# A minibinder against flagellar protein FlgN

Target, FlgN from Defluviitalea: MEINLLIQEMTLLGEKKIQLLKKAWELTEKQAQHCTEEQFFEFERLVNERQKCIDEMKTLDQSFEEKSSLLKKALSIHSLDEIDVNVYPVAQRLKKVREDIINHALRIKSLDDENKKVLEKLLHETSLELKKIRQGKAANQLYQYESPGSGGFYFDTKK

Starting binder, 63 residues: SFFSALENALKSIKKAKKEGKSPEELKKMLKKLLEIIKAMISSIEEILERIFGRDYGKIRFFV

In silico complex, binder last:
């Protein structure tokens, strides 16, 4: 087993992961902009593009974990932080890429946690408006069954 | 700002209610908006799962 090659392969997987994280974030921002009926097709397209990024990240994660397990076993370590860069100088890039992924991921988590709070509030408000229509005063019981629509910006959430 | 389109969609439905839009049409509009919001929440959860996995507390990819 060539340790330097394994470290370099892991570094390349990490660099690809950074690009996929950036793309996934961009797609999330664009999805939030397309929630009208006339934008329905673009919203669906963005969901599909985002799923491709997620699927690619799953593949990268699997390959990285396999290589990480081999590397940890070969070096008799429990964490990639234990790699001695004086013995394996190529590990400097791996450590830098690892730091960059961690920092980018923490930024995404902070923004996504806040975004989720806003979405949950909107979900609650929308649910309350729907409940009010179903309990409505003037045409109360006729509003409890679904009426035909002109179409919508709604997608089936199953993938 | 990130969700201004969603906020505006809800405001538009409330405006349509005041303008006398039929309750059946309003119900359909609200159901569709609800599904979009749920899809966005699910999308965010999928990104977080790829970054952190179910073993919360460490970045899954590089632990």
């Amino acid at each position: 087993m060539e340790i330097n090659l394994l470290i370099q392969e892991m570094t390349l997987l990490g660099e690809k992961k950074i690009q996929l994280l950036k793309k996934a974030w961009e797609l999330t921002e664009k999805q939030a902009q397309h929630c009208t009926e006339e934008q329905f097709f673009e919203f669906e397209r963005l969901v599909n593009e985002r799923q491709k990024c997620i699927d690619e990240m799953k593949t990268l994660d699997q390959s990285f974990e396999e290589k990480s397990s081999l590397l940890k076993k070969a070096l008799s370590i429990h964490s990639l932080d234990e790699i001695d860069v004086n013995v394996y100088p190529v590990a400097q890039r791996l450590k830098k890429v690892r730091e960059d992924i961690i920092n980018h991921a923490l930024r995404i988590k902070s923004l996504d946690d806040e975004n989720k709070k806003v979405l949950e509030k909107l979900l609650h408000e929308t649910s309350l408006e729907l409940k009010k229509i179903r309990q409505g005063k003037a045409a109360n019981q006729l509003y409890q069954y679904e009426s035909p629509g002109s179409g919508g910006f709604y997608f089936d959430t199953k993938k | 700002s990130f969700f201004s389109a969603l906020e505006n969609a809800l405001k538009s439905i409330k405006k349509a209610k005041k303008e006398g839009k039929s309750p059946e049409e309003l119900k359909k509009m609200l159901k569709k908006l609800l599904e979009i919001i749920k899809a966005m929440i699910s999308s965010i959860e999928e990104i977080l799962e790829r970054i952190f996995g179910r073993d919360y507390g460490k970045i899954r990819f590089f632990v």

The site is an extended helical surface. The binder's long second helix runs from target Ile133 and Leu130, past the hydrophobic patch of Leu119, Leu122 and Leu123, to Ala105 and Leu21. The binder's first helix adds contacts beside that patch, and its C-terminal loop reaches target Phe64.

All structures and binding effects here are computed estimates that still need experimental testing. Each candidate is made from, and compared with, the current lead, initially the starting binder.

## The leucine patch and its surroundings

The candidate with binder substitutions Leu6 to Glu, Lys27 to Arg and Ile41 to Asn is predicted to be strongly affinity-lowering. In the current lead, Ile41 rests against target Leu119, Glu120 and Leu123, Leu6 grazes target Leu119 and Leu122, and Lys27 meets target Leu130. The candidate cannot be placed reliably, so its contacts are unknown. Two polar groups beside the leucines are a plausible cause, though no substitution is isolated.

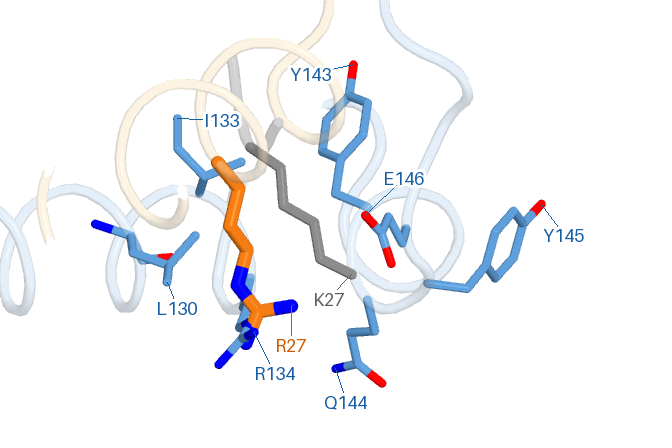
Binder Lys27 (gray) to Arg (orange), laid onto the earlier pose, with target Leu130, Ile133 and Arg134 (blue). Throughout, dashed lines are the polar contacts of just the one model drawn; some don't hold up in repeat predictions, and the text doesn't count them.

With Glu7 to Ser, Ile37 to Pro and Phe62 to Tyr, the binder is expected to bind much worse. Pro37 loses isoleucine's contact with target Leu122, which Ser7 also hardly reaches. Tyr62 gives up packing around target Phe64, Val97 and Ile101, and hydrogen bonds to target Arg50 and Lys17 disappear elsewhere. Proline lacks a backbone amide hydrogen and may disturb the helix, but its share of the loss is unknown.

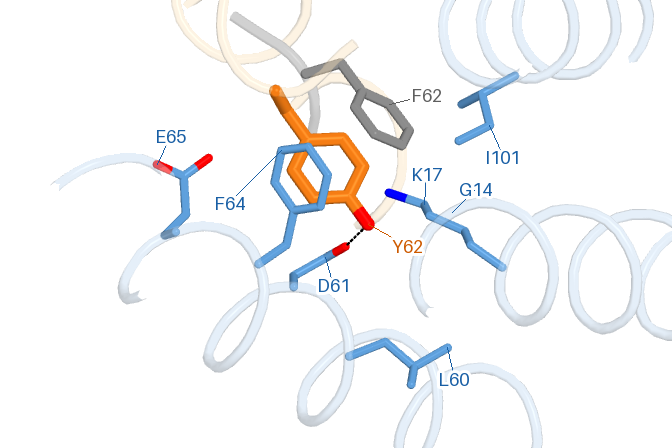
Binder Phe62 to Tyr, with target Gly14, Phe64, Glu65 and Ile101.

Once Glu24 to Phe, Glu25 to Thr and Lys32 to Tyr are made, binding is expected to decrease relative to the current lead. Neither glutamate has a steady partner, whereas Phe24 meets target Leu130 and Thr25 brushes target Glu37. Position 32 leaves target Phe153 for Phe40 and a hydrogen bond to Glu44. These contacts belong to a different pose, so they do not simply add to the old interface.

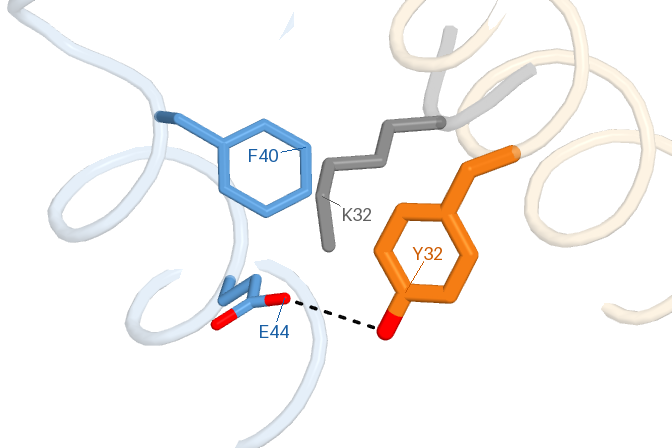
Binder Lys32 to Tyr, the old binder laid onto the new pose, with target Phe40 and Glu44.

## The second helix and the C-terminal loop

Under Lys28 to Glu, Ile47 to Leu and Val63 to Phe, predicted affinity moves upward. Leu47 keeps the contact with target Arg50 and adds target Ala24. Position 28 has no steady partner either way, while Phe63 trades a backbone hydrogen bond with target Lys72 for glancing contacts. A few interactions lapse elsewhere. Leucine's shape may suit the space near Ala24, but the credit cannot be divided. All three substitutions enter the current lead.

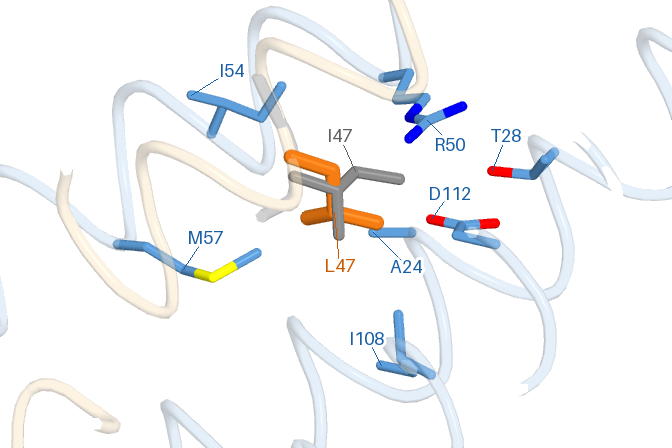
Binder Ile47 to Leu, with target Ala24, Arg50 and Ile54.

Candidate Ala39 to Val is computed to be affinity-enhancing. Both side chains lie against target Phe43, and valine's two extra carbons probably cover the ring better. Elsewhere, binder Met40 gains target Cys35, binder Phe2 gains target Trp25, and binder Glu46 forms a salt bridge with target Arg50, while binder Phe62 loses target Ile101. Val39 is carried forward in the current lead.

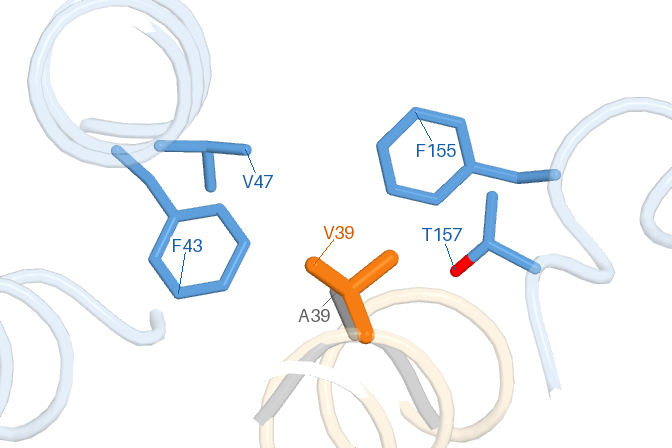
Binder Ala39 to Val, with target Phe43 and Val47.

The Phe62 to Pro candidate is predicted to bind about equally well. In the current lead, this loop residue packs only against target Phe64. Proline exchanges that for a backbone hydrogen bond with target Arg98, suggesting that the aromatic ring is dispensable here. The current lead keeps Phe62.

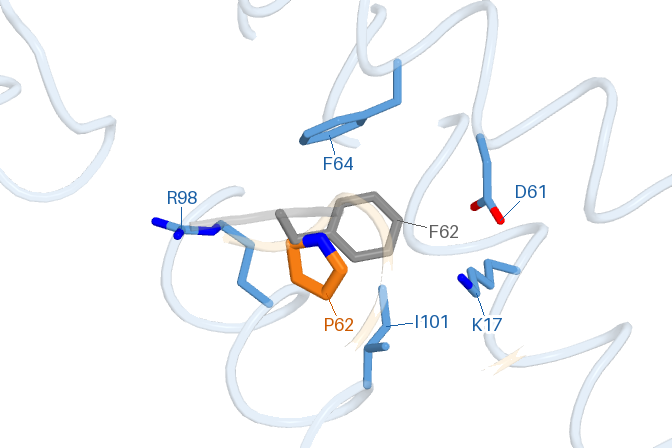
Binder Phe62 to Pro, with target Phe64 and Arg98.

With binder Arg50 to Tyr, binding is expected to stay level with the current lead. Both residues lie along target Ile54, Met57 and Lys58. Arginine's salt bridge to target Asp61 gives way to hydrogen bonds with target Asp61 and Lys17. A long side chain with a polar tip seems able to serve without a charge. The substitution is not adopted.

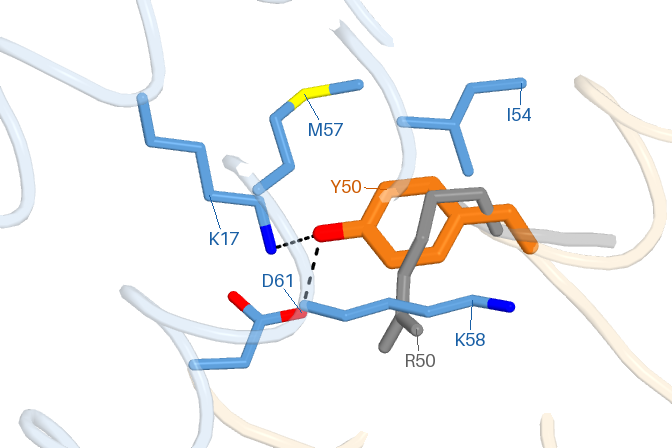
Binder Arg50 to Tyr, with target Lys17, Ile54, Met57, Lys58 and Asp61.

Under Leu26 to Phe, Ser43 to Glu and Phe62 to Glu, modelled affinity drops sharply. The pose changes: position 26 moves from target Ile133 to Thr126, and position 62 loses steady contact. Binder Ser43 hydrogen-bonds to target Gln31 and, through backbone, to target Arg50, whereas Glu43 pairs with target Lys58. A larger, charged residue may not fit the serine's place, though the other substitutions could also drive the shift.

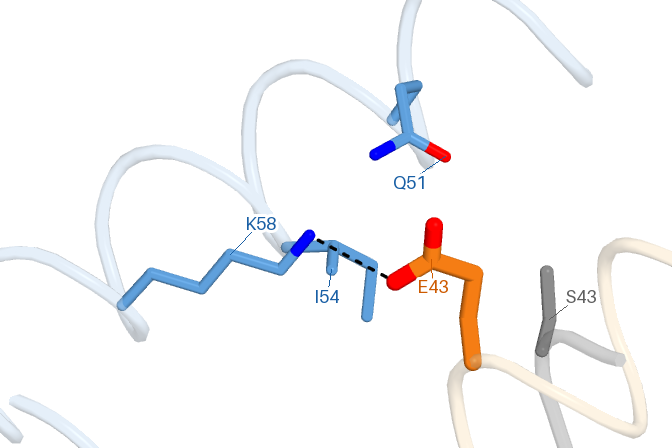
Binder Ser43 to Glu, the old binder laid onto the new pose, with target Gln51, Ile54 and Lys58.

## The Phe40 and Phe43 surface and the interface edges

The candidate combining Lys27 to Ile, Ile36 to Leu and Ile59 to Val is predicted to be affinity-preserving. Leu36 retains target Cys35, Thr36, Phe40 and Phe43, and Val59 retains target Ile102 and Ala105, as suits conservative aliphatic exchanges. Ile27 extends from target Leu130 to Ile133 and Arg134, with no net benefit evident. The current lead is unchanged.

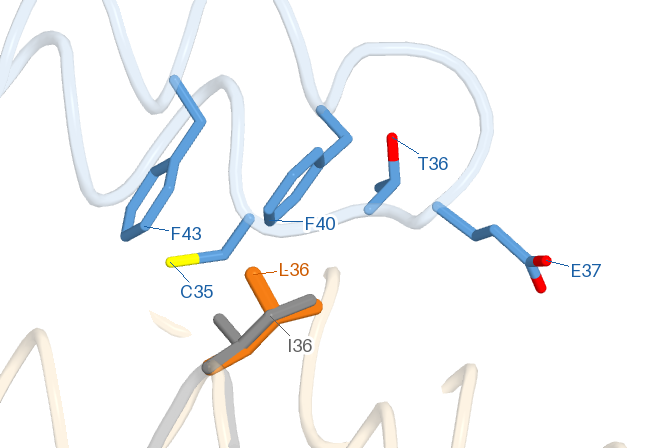
Binder Ile36 to Leu, with target Cys35, Thr36, Phe40 and Phe43.

The Leu6 to Met, Lys14 to Tyr and Phe52 to Trp candidate is expected to bind far worse. In an altered pose, position 6 leaves target Cys35 and Leu122 for Val118, position 14 loses target Glu129, and position 52 leaves target Ala105 and Lys109 for Ile102. The larger indole may fit poorly, but both ends of the interface change together, leaving the cause open.

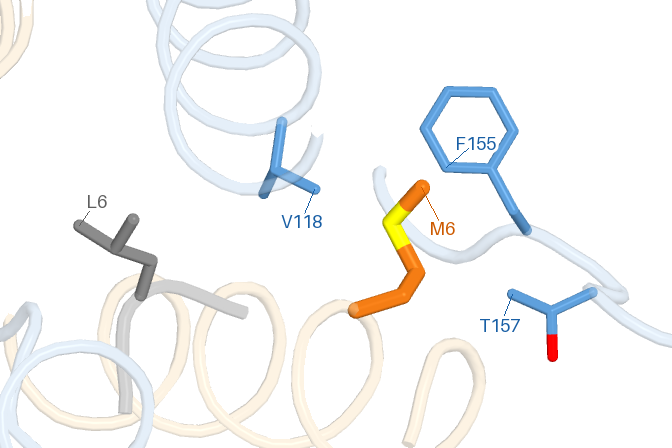
Binder Leu6 to Met, the old binder laid onto the new pose, with target Val118, Phe155 and Thr157.

After Glu35 to Val, Val39 to Leu and Ser42 to Trp, binding is expected to match the current lead. Leu39 touches target Phe40 as well as Phe43, while position 35 loses its faint contact with Phe40. Trp42, replacing a serine with no steady partner, only skims target Val47 and Gln51. Binder Glu46 loses its salt bridge to target Arg50, perhaps offsetting the added packing. None of the three is kept.

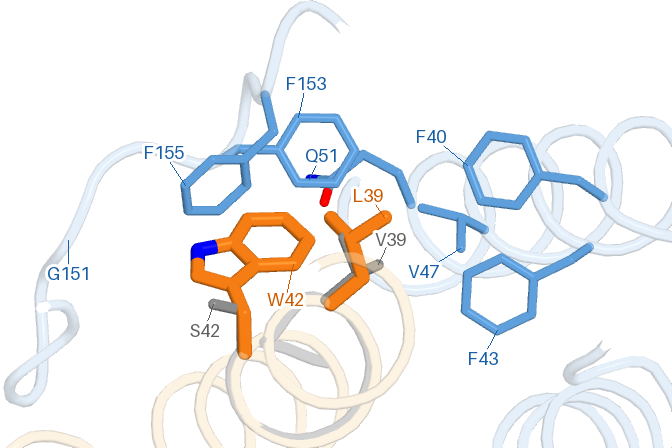
Binder Val39 to Leu and Ser42 to Trp, with target Phe40, Phe43, Val47 and Gln51.

Under Lys32 to Ile, Arg50 to Lys and Ile59 to Val, computed affinity moves downward. Lys50 preserves arginine's packing and its salt bridge to target Asp61. Ile32 loses target Glu37, however, and Val59 loses target Ile102 and scarcely reaches Ala105. Val59 also appears in a candidate that stays level, which points tentatively to position 32, position 50 or the combination.

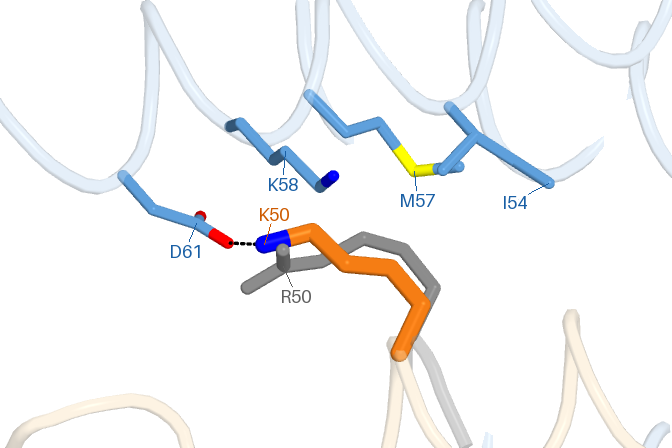
Binder Arg50 to Lys, with target Ile54, Met57, Lys58 and Asp61.

The candidate carrying Ile36 to Phe, Ile37 to Arg and Phe61 to Leu is modelled as severely affinity-lowering. In the current lead, Ile36 sits against target Phe40 and Phe43, Ile37 against the leucine patch, and Phe61 against target Asp61 and Glu65. No dependable pose emerges for comparison. Burying a charge among leucines is a likely penalty, and a ring at position 36 may add crowding.

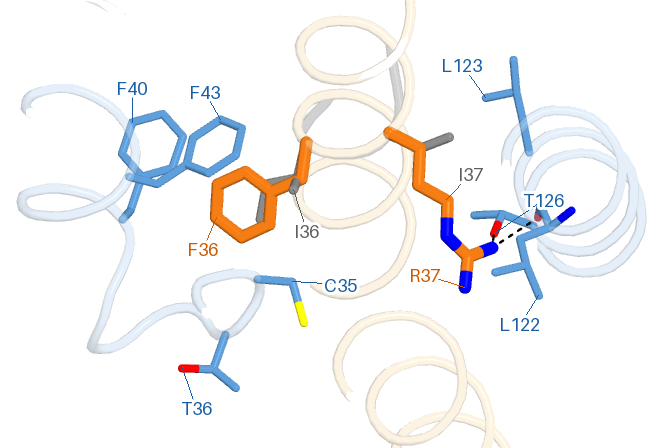
Binder Ile36 to Phe and Ile37 to Arg, with target Phe40, Phe43, Leu122 and Leu123.

## Along the target helix from Leu119 to Ile133

The Leu26 to Met, Leu34 to Trp and Ser43 to Gln candidate is predicted to bind worse. Trp34 keeps target Thr126, adds Leu123 and hydrogen-bonds to Ser127. Gln43 retains serine's hydrogen bonds and adds packing against target Val47 and Arg50. Meanwhile, Met26 nearly loses target Ile133, and contacts with target Leu130 and Thr36 lapse elsewhere. The bulkier residues may gain local contacts at the expense of the wider fit.

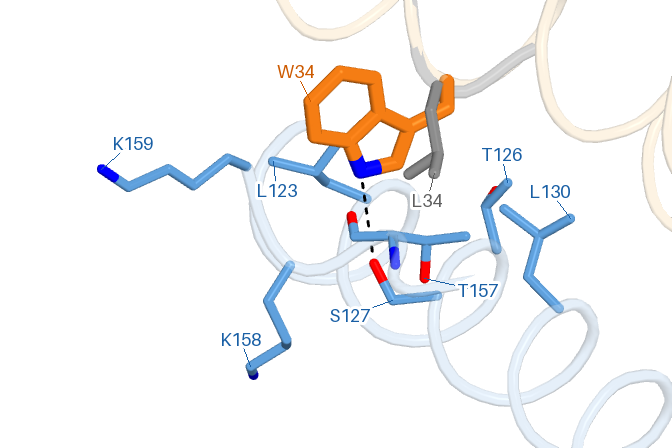
Binder Leu34 to Trp, with target Leu123, Thr126, Ser127 and Leu130.

With Leu6 to Met, Pro23 to Leu and Phe61 to Leu, binding is expected to fall below the current lead. Met6 adds target Ala32 to Cys35 and Leu122, and Leu23 firms up a marginal contact with target Ile133. Leu61 loses the ring's contacts with target Asp61 and Glu65. That loss may outweigh the gains, although none of these substitutions is tested alone.

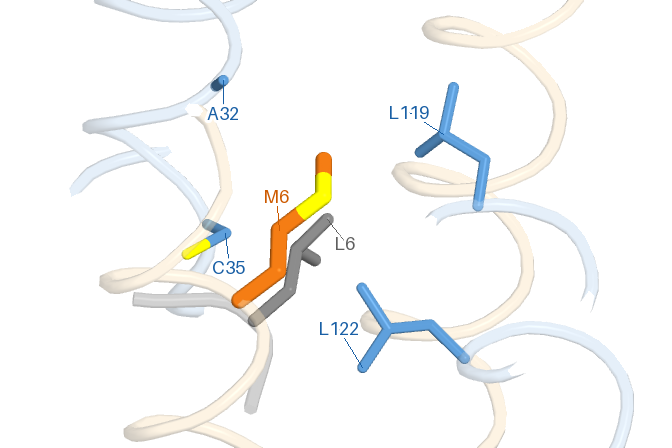
Binder Leu6 to Met, with target Ala32, Cys35, Leu119 and Leu122.

## The target-facing sides of both binder helices

Under Leu47 to Tyr, predicted affinity declines. Tyrosine keeps target Ala24, adds Leu21 and Ile108, and hydrogen-bonds to target His104 and the Leu21 backbone. Elsewhere some contacts form, while binder Phe2 loses target Trp25 and Asn115. The local contacts do not explain the decline, though accommodating the ring may disturb other packing.

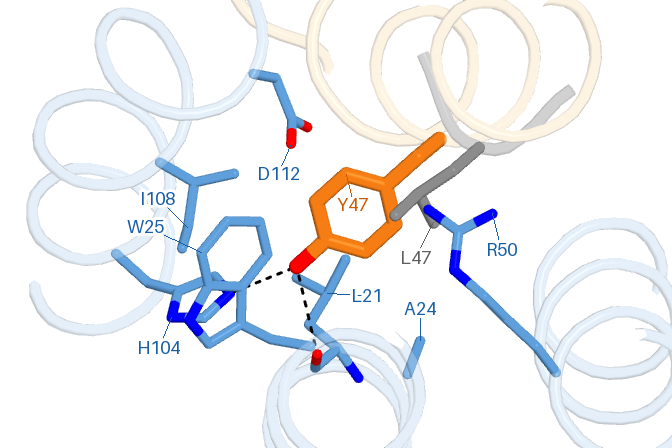
Binder Leu47 to Tyr, with target Leu21, Ala24, His104 and Ile108.

Candidate Ile37 to Tyr is computed to be affinity-lowering. Isoleucine touches all three leucines of the target patch. In a changed pose, tyrosine keeps only Leu119, meets target Phe43 and Asp112, and hydrogen-bonds to target Asn115. The patch seems to prefer a compact aliphatic residue compatible with a helix, consistent with the candidates containing proline and arginine here.

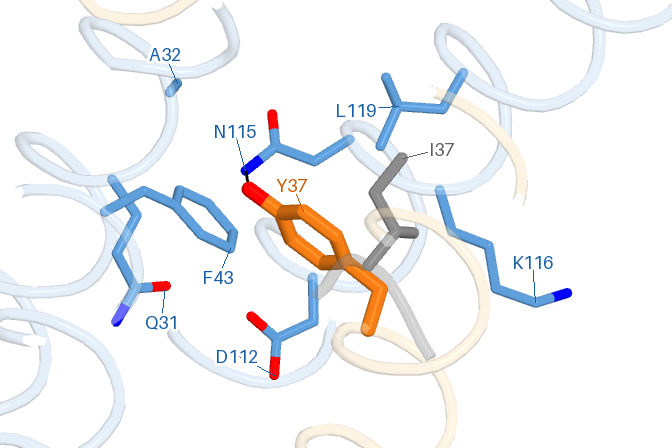
Binder Ile37 to Tyr, the old binder laid onto the new pose, with target Phe43, Asp112, Asn115 and Leu119.

The Leu10 to Trp, Glu46 to Asp and Glu49 to Gly candidate is expected to bind much worse. Trp10 keeps target Thr126 and adds Glu129, but binder Glu7 and Lys14 lose target Leu122 and Glu129, respectively. The shorter Asp46 holds the salt bridge to target Arg50 but loses Ile54. Position 49 has no steady partner either way. Tryptophan may displace the first helix and glycine may loosen the second, but these effects cannot be separated.

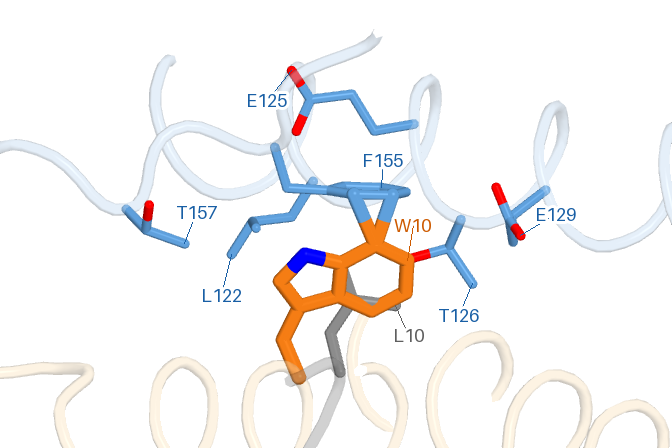
Binder Leu10 to Trp, with target Leu122, Thr126 and Glu129.

## The whole interface

The best design carries Lys28 to Glu, Ala39 to Val, Ile47 to Leu and Val63 to Phe. It is predicted to bind far better than the starting binder, with a confidently modelled interface.

Final binder: SFFSALENALKSIKKAKKEGKSPEELKEMLKKLLEIIKVMISSIEELLERIFGRDYGKIRFFF

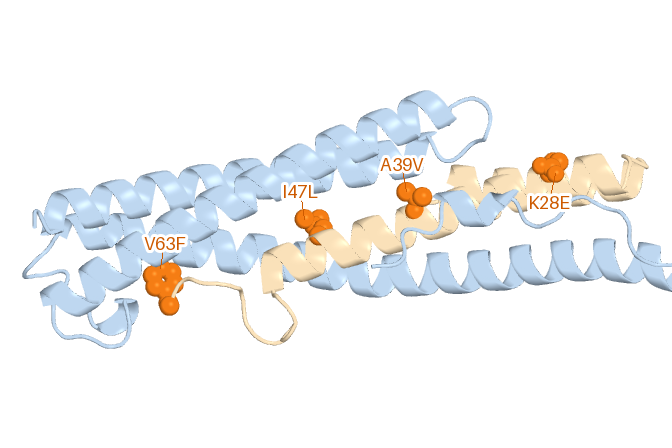
The final complex, with the target pale blue, the binder pale orange and side chains that differ from the start as orange spheres.

The predictions favor an aliphatic face on the binder's second helix: Ile37 against target Leu119, Leu122 and Leu123, isoleucine or leucine at 36 against target Phe40 and Phe43, and Leu47 near target Ala24. Val39 on target Phe43 is the only gain traced to a single substitution, and leucine there appears tolerated. Binder Phe2, Phe3, Met40 and Ile51 also pack broadly but are never varied.

Around this core, the predictions favor a small polar residue at binder position 43 beside target Gln31, glutamate at 46 for target Arg50, and arginine or tyrosine at 50 reaching target Asp61. They also favor keeping binder Leu6, Phe52 and Phe61, although the evidence for these, as for 43 and 46, comes from combined substitutions. The ring at 62 appears optional.

The predictions disfavor tyrosine at binder positions 37 and 47 and, less directly, polar or charged groups against the target's leucine patch and proline or glycine within the second helix. Extra contacts from bulky residues bring no predicted gain in themselves: the models favor moderately sized side chains that preserve the existing pose.